Q: Which residue stands out at this site?

A: A tryptophan in a loop near the N-terminus of the target, a DUF3179 domain-containing protein from Actinomycetes.

Q: Here is the target sequence: MNDVDRLLAQCSWLAEDISVGGPPEQHRPVKLPGLPAFSRLLSTATTTPVRIDGVGHELLAWGPAAARRGWLCRSPEPDDNGAEVPETLRSVWTATGGIVGHFGEPTSPWWWINCDAVLTREAAGSGVDGVFAAYRWMWTDEGLEVPVKSEDFVVVATEANGNLTLAHRRTGEIIWFAPDHAESGVSVLPGCPEYTLYTFDAAPDLPSWVEAGATQWGS

And here is the starting nanobody: QVQLVESGGGSVQAGGSLRLSCAASGSISNILSMGWFRQAPGKEREGVAALVTDDGDTYYANSVKGRFTVSLDNAKNTVYLQMNSLKPEDTALYYCAARQRLELSGGTYTYQRYWGQGTQVTVSA

Co-folded model of the target and the binder:
């Protein structure tokens, strides 16, 4: 069973046509400033070129056959200095276009396990204003105002249940929009009611959040 | 080419059960998975359940876990969907799907998806 077979077994409802462009190879070396765990993880992967409906992807994989794990990633693109996103995200995109699927799981809890997209250009280009507008009543019912401006944030992860991880465009501060439940290790953002906005106790900014996800996957 | 023929759809009251069948025929070597998708009016097609043919591993959408069971009869190349405790929100056109690996030259592969024509399931309140 090759790595593409493993991906398709776990992501069997992918509807698209998929072709494999070559055998697995060692991933190119990666050294991203401030992201040593993420860089090491990418640098140690095997990679298989995959096209989905003609769109280039890289399937990254780790571990022995009995415990094989992998990420379906969009192909990297050149740095776009014109994008109004955190520098960390632009840096990541030179190494990978972000994660859009996976197979296998680490033995430890992994923050990205329910995400449909992590660190993708598509997610970062999606609008946040409509989501905040739809949930503004949660603040106003409590006599509060939303303490952040939705236009200051970009999406860095989307979850199947509608939860979003957001990064501040200039500072890289991370907040988590979780209207249906909260987990341990998060705190309600000051000025917000439950089930709206949270911070991650151990990962306040985008570099620390990326490093946490990579460290959890590698464990 | 792989041909998929579904059967077993129909109307049932909430709480009831139905069993869908999908028979695969044609050039059926190297089918990696078979499964079920559904599409309700005005919604996108979504995955419901899938079975990996080599090891029998199964996967379910969260909305159907514990209520639906997918199984395979390898001798007949037929996949089944047992649907229990049906709810009105399960009303949809249900599609059988298969994915086949086709080897190309130079260590390359393509993965072809095949679809049935669909069978209607209607669940009344």
């Amino acid at each position: 069973m090759n790595d593409v077979d493993r991906l398709l077994a776990q992501c069997s409802w992918l509807a698209e046509d998929i072709s494999v462009g070559g055998p697995p190879e060692q991933h190119r070396p990666v050294k991203l400033p401030g992201l040593p765990a993420f860089s090491r993880l990418l640098s140690t992967a095997t990679t298989t070129p995959v096209r989905i409906d003609g769109v280039g992807h890289e399937l990254l994989a780790w571990g022995p056959a009995a415990a094989r794990r992998g990420w379906l990633c969009r192909s990297p693109e050149p740095d776009d200095n014109g994008a109004e996103v955190p520098e960390t995200l632009r840096s990541v995109w030179t190494a990978t276009g972000g994660i859009v699927g996976h197979f296998g799981e680490p033995t430890s809890p992994w923050w990205w396990i329910n995400c449909d997209a992590v660190l993708t250009r598509e997610a970062a280009g999606s609008g946040v204003d409509g989501v905040f507008a739809a949930y503004r009543w949660m603040w106003t019912d409590e006599g509060l105002e939303v303490p952040v401006k939705s236009e200051d944030f970009v999406v860095v992860a989307t979850e199947a249940n509608g939860n979003l991880t957001l990064a501040h465009r200039r500072t890289g501060e991370i907040i988590w929009f979780a209207p249906d439940h909260a987990e341990s290790g998060v705190s309600v953002l000051p000025g917000c009611p439950e089930y709206t906005l949270y911070t991650f106790d151990a990962a306040p900014d985008l570099p620390s959040w990326v490093e946490a996800g990579a460290t959890q996957w590698g464990s | 080419q792989v041909q998929l023929v579904e059967s077993g759809g129909g109307s049932v009251q909430a709480g009831g059960s139905l069993r869908l069948s999908c028979a695969a025929s044609g050039s059926i070597s190297n089918i990696l998975s078979m499964g079920w998708f559904r599409q309700a009016p005005g919604k996108e097609r979504e995955g419901v359940a899938a079975l990996v043919t080599d090891d029998g591993d199964t996967y379910y959408a969260n909305s159907v876990k514990g209520r639906f069971t997918v199984s395979l009869d390898n001798a007949k190349n037929t996949v089944y969907l047992q649907m229990n405790s049906l709810k009105p929100e399960d009303t949809a056109l249900y599609y059988c799907a298969a994915r086949q690996r086709l080897e190309l030259s130079g260590g390359t592969y393509t993965y072809q998806r095949y679809w049935g024509q669909g069978t209607q399931v209607t669940v009344s309140a």

How do they meet?

A: Numbering runs sequentially along each chain, not by an antibody scheme. That tryptophan, Trp13, rests against the binder's framework Phe37, while CDR3 follows the target's helix, loop and strand. All structures and outcomes here come from computation rather than measurement.

Q: Does lysine in place of the binder's Arg113 raise, lower or preserve binding?

A: It roughly preserves predicted binding, and the starting design remains the baseline. This CDR3 arginine hydrogen-bonds to the target backbone at Ser12 and Leu14, whereas lysine only grazes that loop. The contacts don't explain why the loss costs so little.

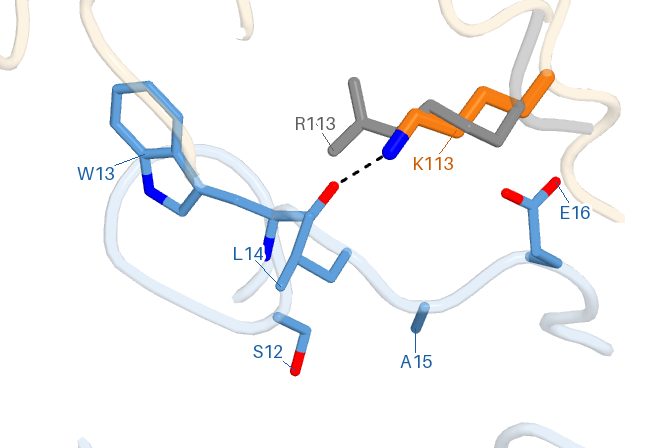
Lysine (orange) in place of Arg113 (gray), with target residues Ser12 through Glu16 in blue. These views use one predicted model apiece and draw its polar contacts as dashes; the text counts only contacts that most of the models share.

Q: With alanine in place of Tyr109, would the binder lose grip?

A: No, its modelled grip tightens, and this design becomes the baseline. Either residue at this CDR3 position lies against target Val20 and pairs with its backbone, so the ring seems dispensable. Elsewhere, binder Arg113 gains a backbone hydrogen bond to target Asp17, while binder Thr110 loses its bond to target Ile18.

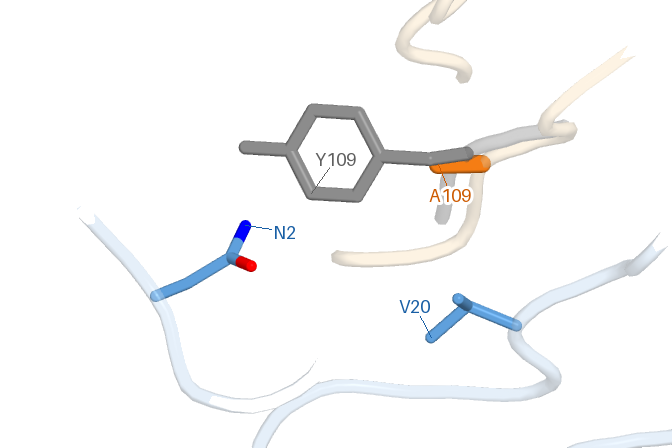
Alanine in place of Tyr109, with target Asn2 and Val20.

Q: Does proline in place of Gly107 make a stronger or weaker binder?

A: Weaker, the prediction suggests. This CDR3 glycine skims target Val20, Gly22 and Pro23, and the proline design cannot be placed reliably. The loop may need a backbone shape that glycine adopts more easily.

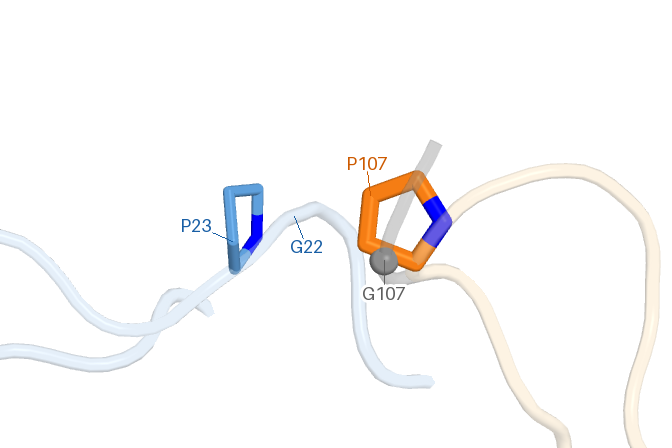
Proline in place of Gly107, with target Gly22 and Pro23.

Q: Would binding suffer with lysine in place of Arg101 and histidine in place of Tyr111, both in CDR3?

A: Yes, predicted binding suffers badly. In the baseline, Arg101 forms a salt bridge with target Asp5. Tyr111 hydrogen-bonds to target Asn2 and Asp5, nestles against Val4, Leu8 and Val20, and pairs with the backbone of Ile18. A smaller, more polar histidine may fill that patch poorly, but the new geometry is uncertain and neither swap is isolated.

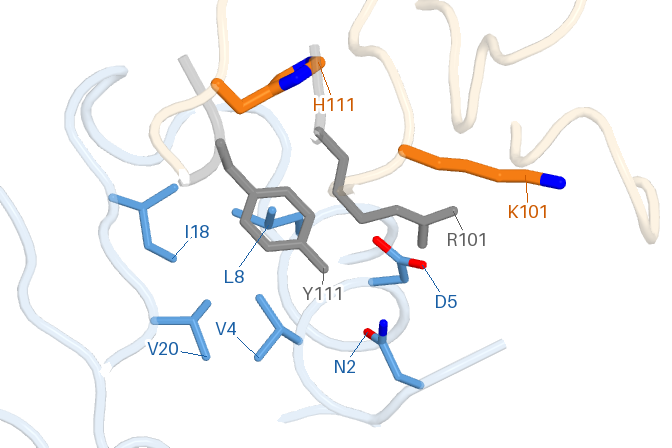
Histidine in place of Tyr111 and lysine in place of Arg101, with target Val4, Asp5 and Leu8.

Q: How does a binder with asparagine in place of Arg101, glutamate in place of Gly107 and arginine in place of Ala109 rank?

A: Far below the baseline in predicted binding. No dependable arrangement emerges. Neutral asparagine cannot keep the salt bridge to target Asp5, but any of these CDR3 swaps could be responsible.

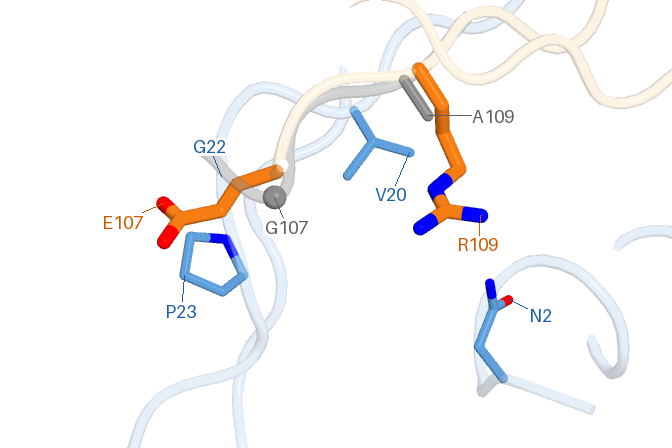
Arginine in place of Ala109 and glutamate in place of Gly107, with target Val20, Gly22 and Pro23.

Q: What does glutamate in place of the binder's Gly107 do alone?

A: It lowers predicted binding. Glutamate settles against target Pro23, but binder Ala109 loses its packing with target Val20. As with proline, replacing glycine may distort the loop.

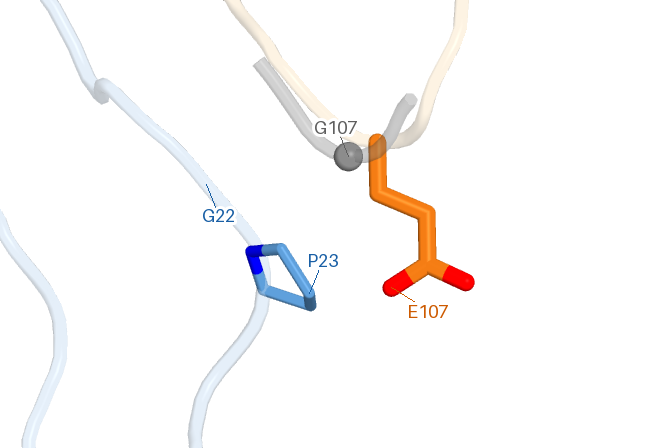
Glutamate in place of Gly107, with target Gly22 and Pro23.

Q: Would the binder lose grip with glycine in place of Ala50, arginine in place of Gly107 and phenylalanine in place of Tyr111?

A: Yes, its computed grip loosens greatly. Ala50, in CDR2, only brushes target Ser12 and Trp13, and the new contacts are unresolved. Phenylalanine lacks tyrosine's hydrogen-bonding hydroxyl, but Gly107 is lost too, so the blame cannot be assigned.

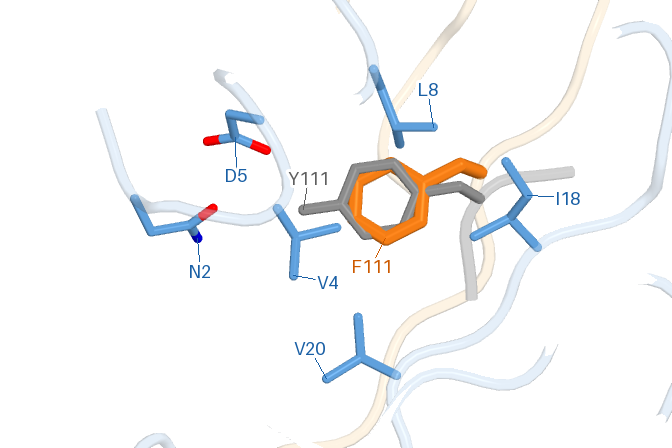
Phenylalanine in place of Tyr111, with target Asn2, Asp5 and Leu8.

Q: Is the binder a stronger or weaker candidate with phenylalanine in place of Gly106 and tryptophan in place of Tyr111?

A: Much weaker, by prediction. Gly106, in CDR3, sits at the edge of target Gly22 and Pro23. Either larger side chain might crowd the interface, though no trustworthy structure supports that inference.

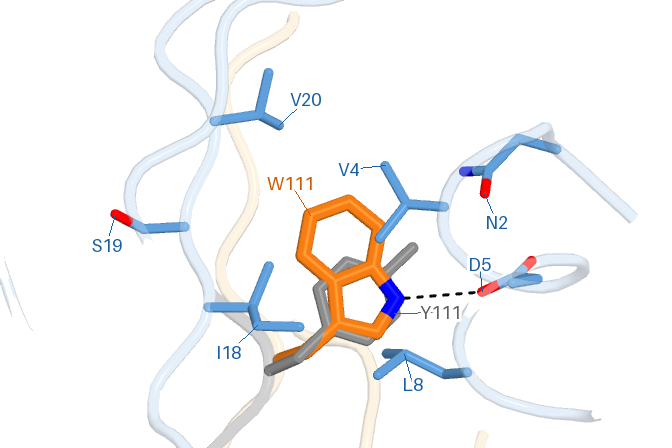
Tryptophan in place of Tyr111, with target Val4, Leu8, Ile18 and Val20.

Q: Would binding suffer with histidine in place of Arg99 and tryptophan in place of Thr108, both in CDR3?

A: Yes, it is expected to suffer severely. Arg99 lies along target Leu8 and hydrogen-bonds to the backbone of Leu14 and Glu16, while Thr108 meets target Gly21. Histidine may lack arginine's reach, but this design's placement is unclear and tryptophan could also contribute.

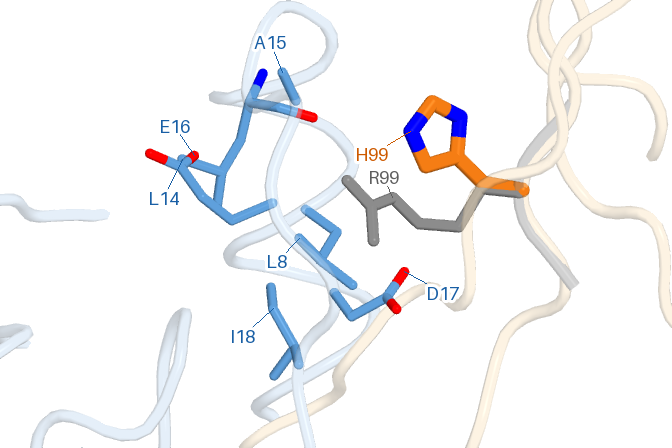
Histidine in place of Arg99, overlaid on the earlier design's pose, with target Leu8, Leu14 and Glu16.

Q: Where does a binder with asparagine in place of Leu102 and arginine in place of Thr108 rank?

A: Above the baseline in predicted binding, so both CDR3 swaps carry forward. Arginine leans on target Gly21 as threonine does, and neither residue at position 102 holds a lasting target contact. The contacts leave the gain unexplained.

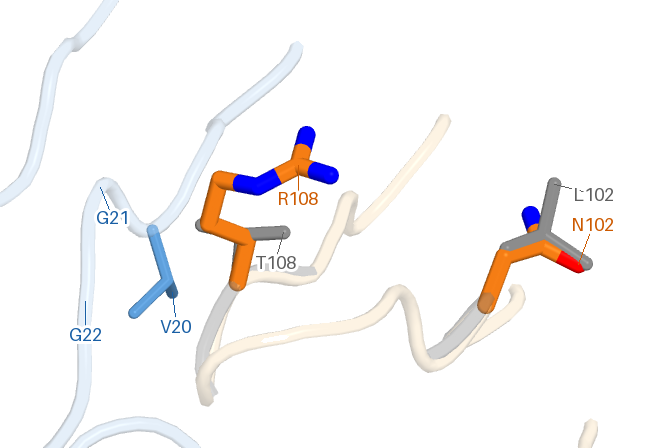
Arginine in place of Thr108 and asparagine in place of Leu102, with target Val20, Gly21 and Gly22.

Q: Does tyrosine in place of the binder's Arg101 raise, lower or preserve binding?

A: It about preserves computed binding, so the baseline keeps arginine. The salt bridge to target Asp5 disappears, as does binder Val52's contact with target Ala9. Binder Tyr111 gains packing against target Ile18, which may compensate.

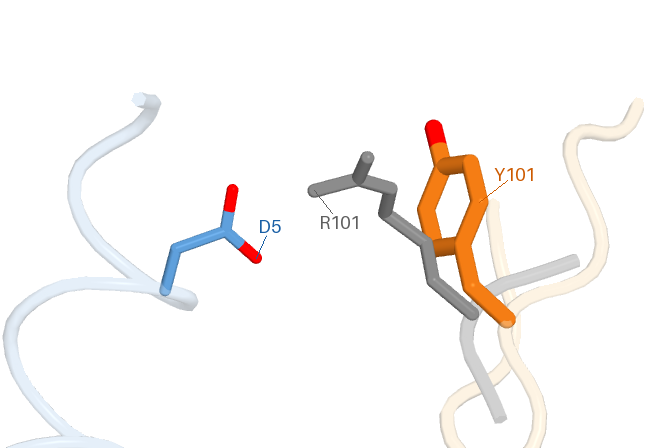
Tyrosine in place of Arg101, with target Asp5.

Q: With alanine in place of Gly106 and arginine in place of Tyr111, would the binder lose grip?

A: Yes, its predicted grip loosens sharply. No reliable complex results. Charged arginine plausibly suits target Val4, Leu8 and Val20 poorly, though losing the glycine may matter too.

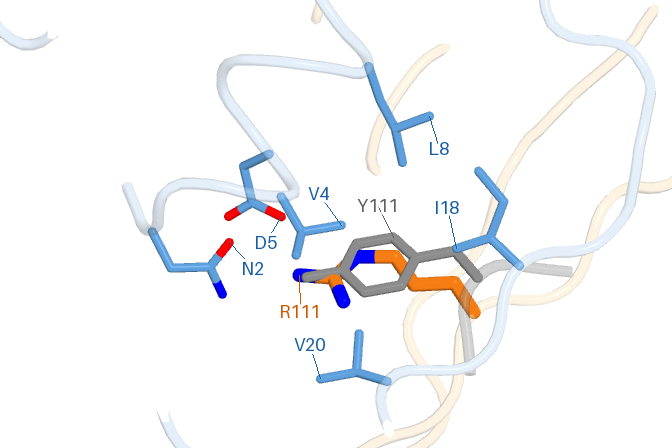
Arginine in place of Tyr111, overlaid on the earlier design's pose, with target Val4, Asp5 and Leu8.

Q: Does threonine in place of Ser33 make a stronger or weaker binder?

A: Stronger, the prediction suggests, and it becomes the baseline. This CDR1 serine has no consistent target contact, whereas threonine just reaches target Leu8 and Ala9. Binder Tyr111 also gains packing against target Asp5 and Ile18, so the added methyl group may help seat the helix.

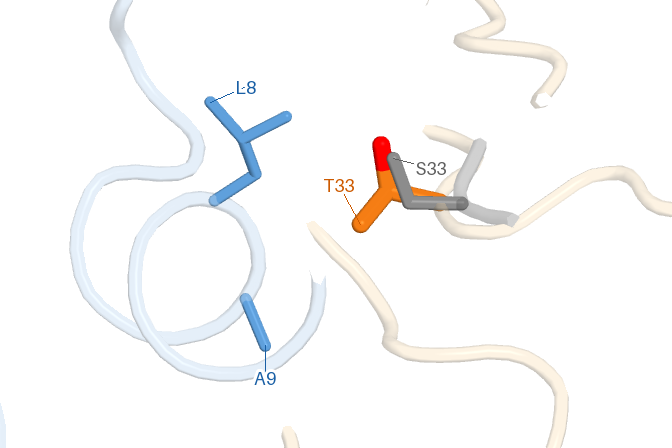
Threonine in place of Ser33, with target Leu8 and Ala9.

Q: Would binding suffer with lysine in place of the binder's Tyr111?

A: Yes, modelled binding falls steeply, here from a single swap. The design has no well-defined placement. Although lysine could in principle pair with target Asp5, it probably cannot replace the ring's broad hydrophobic contact.

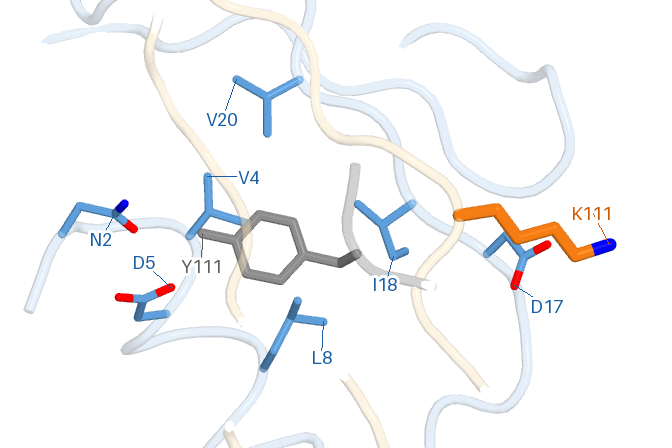
Lysine in place of Tyr111, overlaid on the earlier design's pose, with target Asp5, Leu8 and Ile18.

Q: How does a binder rank with asparagine in place of both Asp55 and Tyr59, and lysine in place of Gln112?

A: Above the baseline in predicted binding, and all three swaps stay. In CDR2, Tyr59 rests on target Ala9 and Gln10. Asparagine's small amide instead hydrogen-bonds to target Ser12 and the Ala9 backbone, and lies against Trp13. Binder position 55 has no stable contact either way. In CDR3, Lys112 gives up glutamine's hydrogen bond to target Asp17, while Arg113 gains contact with target Ala15. Asn59 offers a plausible explanation, but no design isolates it.

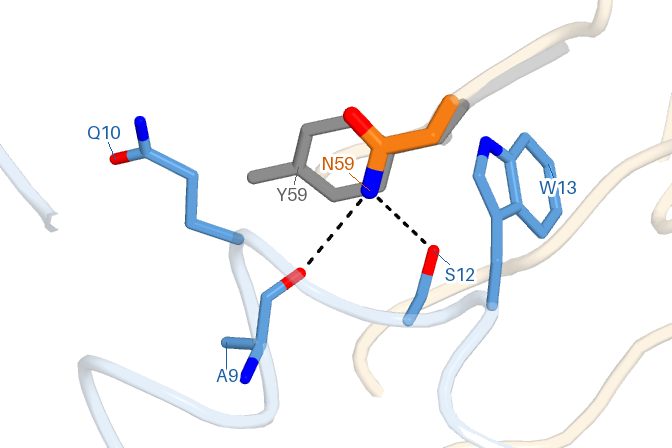
Asparagine in place of Tyr59, with target Ala9, Gln10, Ser12 and Trp13.

Q: Which design is best overall?

A: That one, predicted to bind far better than the start. It carries Thr33, Asn55, Asn59, Asn102, Arg108, Ala109 and Lys112.

Its sequence is: QVQLVESGGGSVQAGGSLRLSCAASGSISNILTMGWFRQAPGKEREGVAALVTDNGDTNYANSVKGRFTVSLDNAKNTVYLQMNSLKPEDTALYYCAARQRNELSGGRATYKRYWGQGTQVTVSA

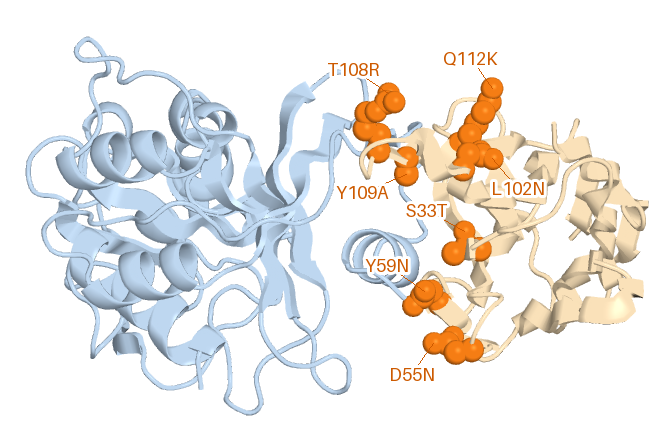
The final complex, with the target pale blue, the binder pale orange and side chains that differ from the start as orange spheres.

Q: What does this target want from a binder?

A: The predictions favor tyrosine at binder position 111, with its ring against target Val4, Leu8, Ile18 and Val20 and hydrogen bonds to Asn2 and Asp5. Binder positions 109 and 111 pair with the target strand through their backbones, and small alanine outperforms tyrosine at 109.

In the favored design, binder Arg99 and Arg113 reach the target loop's backbone, while binder Phe37, Ala50 and Asn59 surround target Trp13. Threonine suits binder position 33, beside the helix. Lysine at 113 and tyrosine at 101 appear tolerated.

The predictions argue against replacing binder Gly107, where proline and glutamate each hurt, and suggest caution at Arg99 and Gly106, which change only alongside other swaps. Above all, they favor keeping Tyr111, since every design without it fares far worse.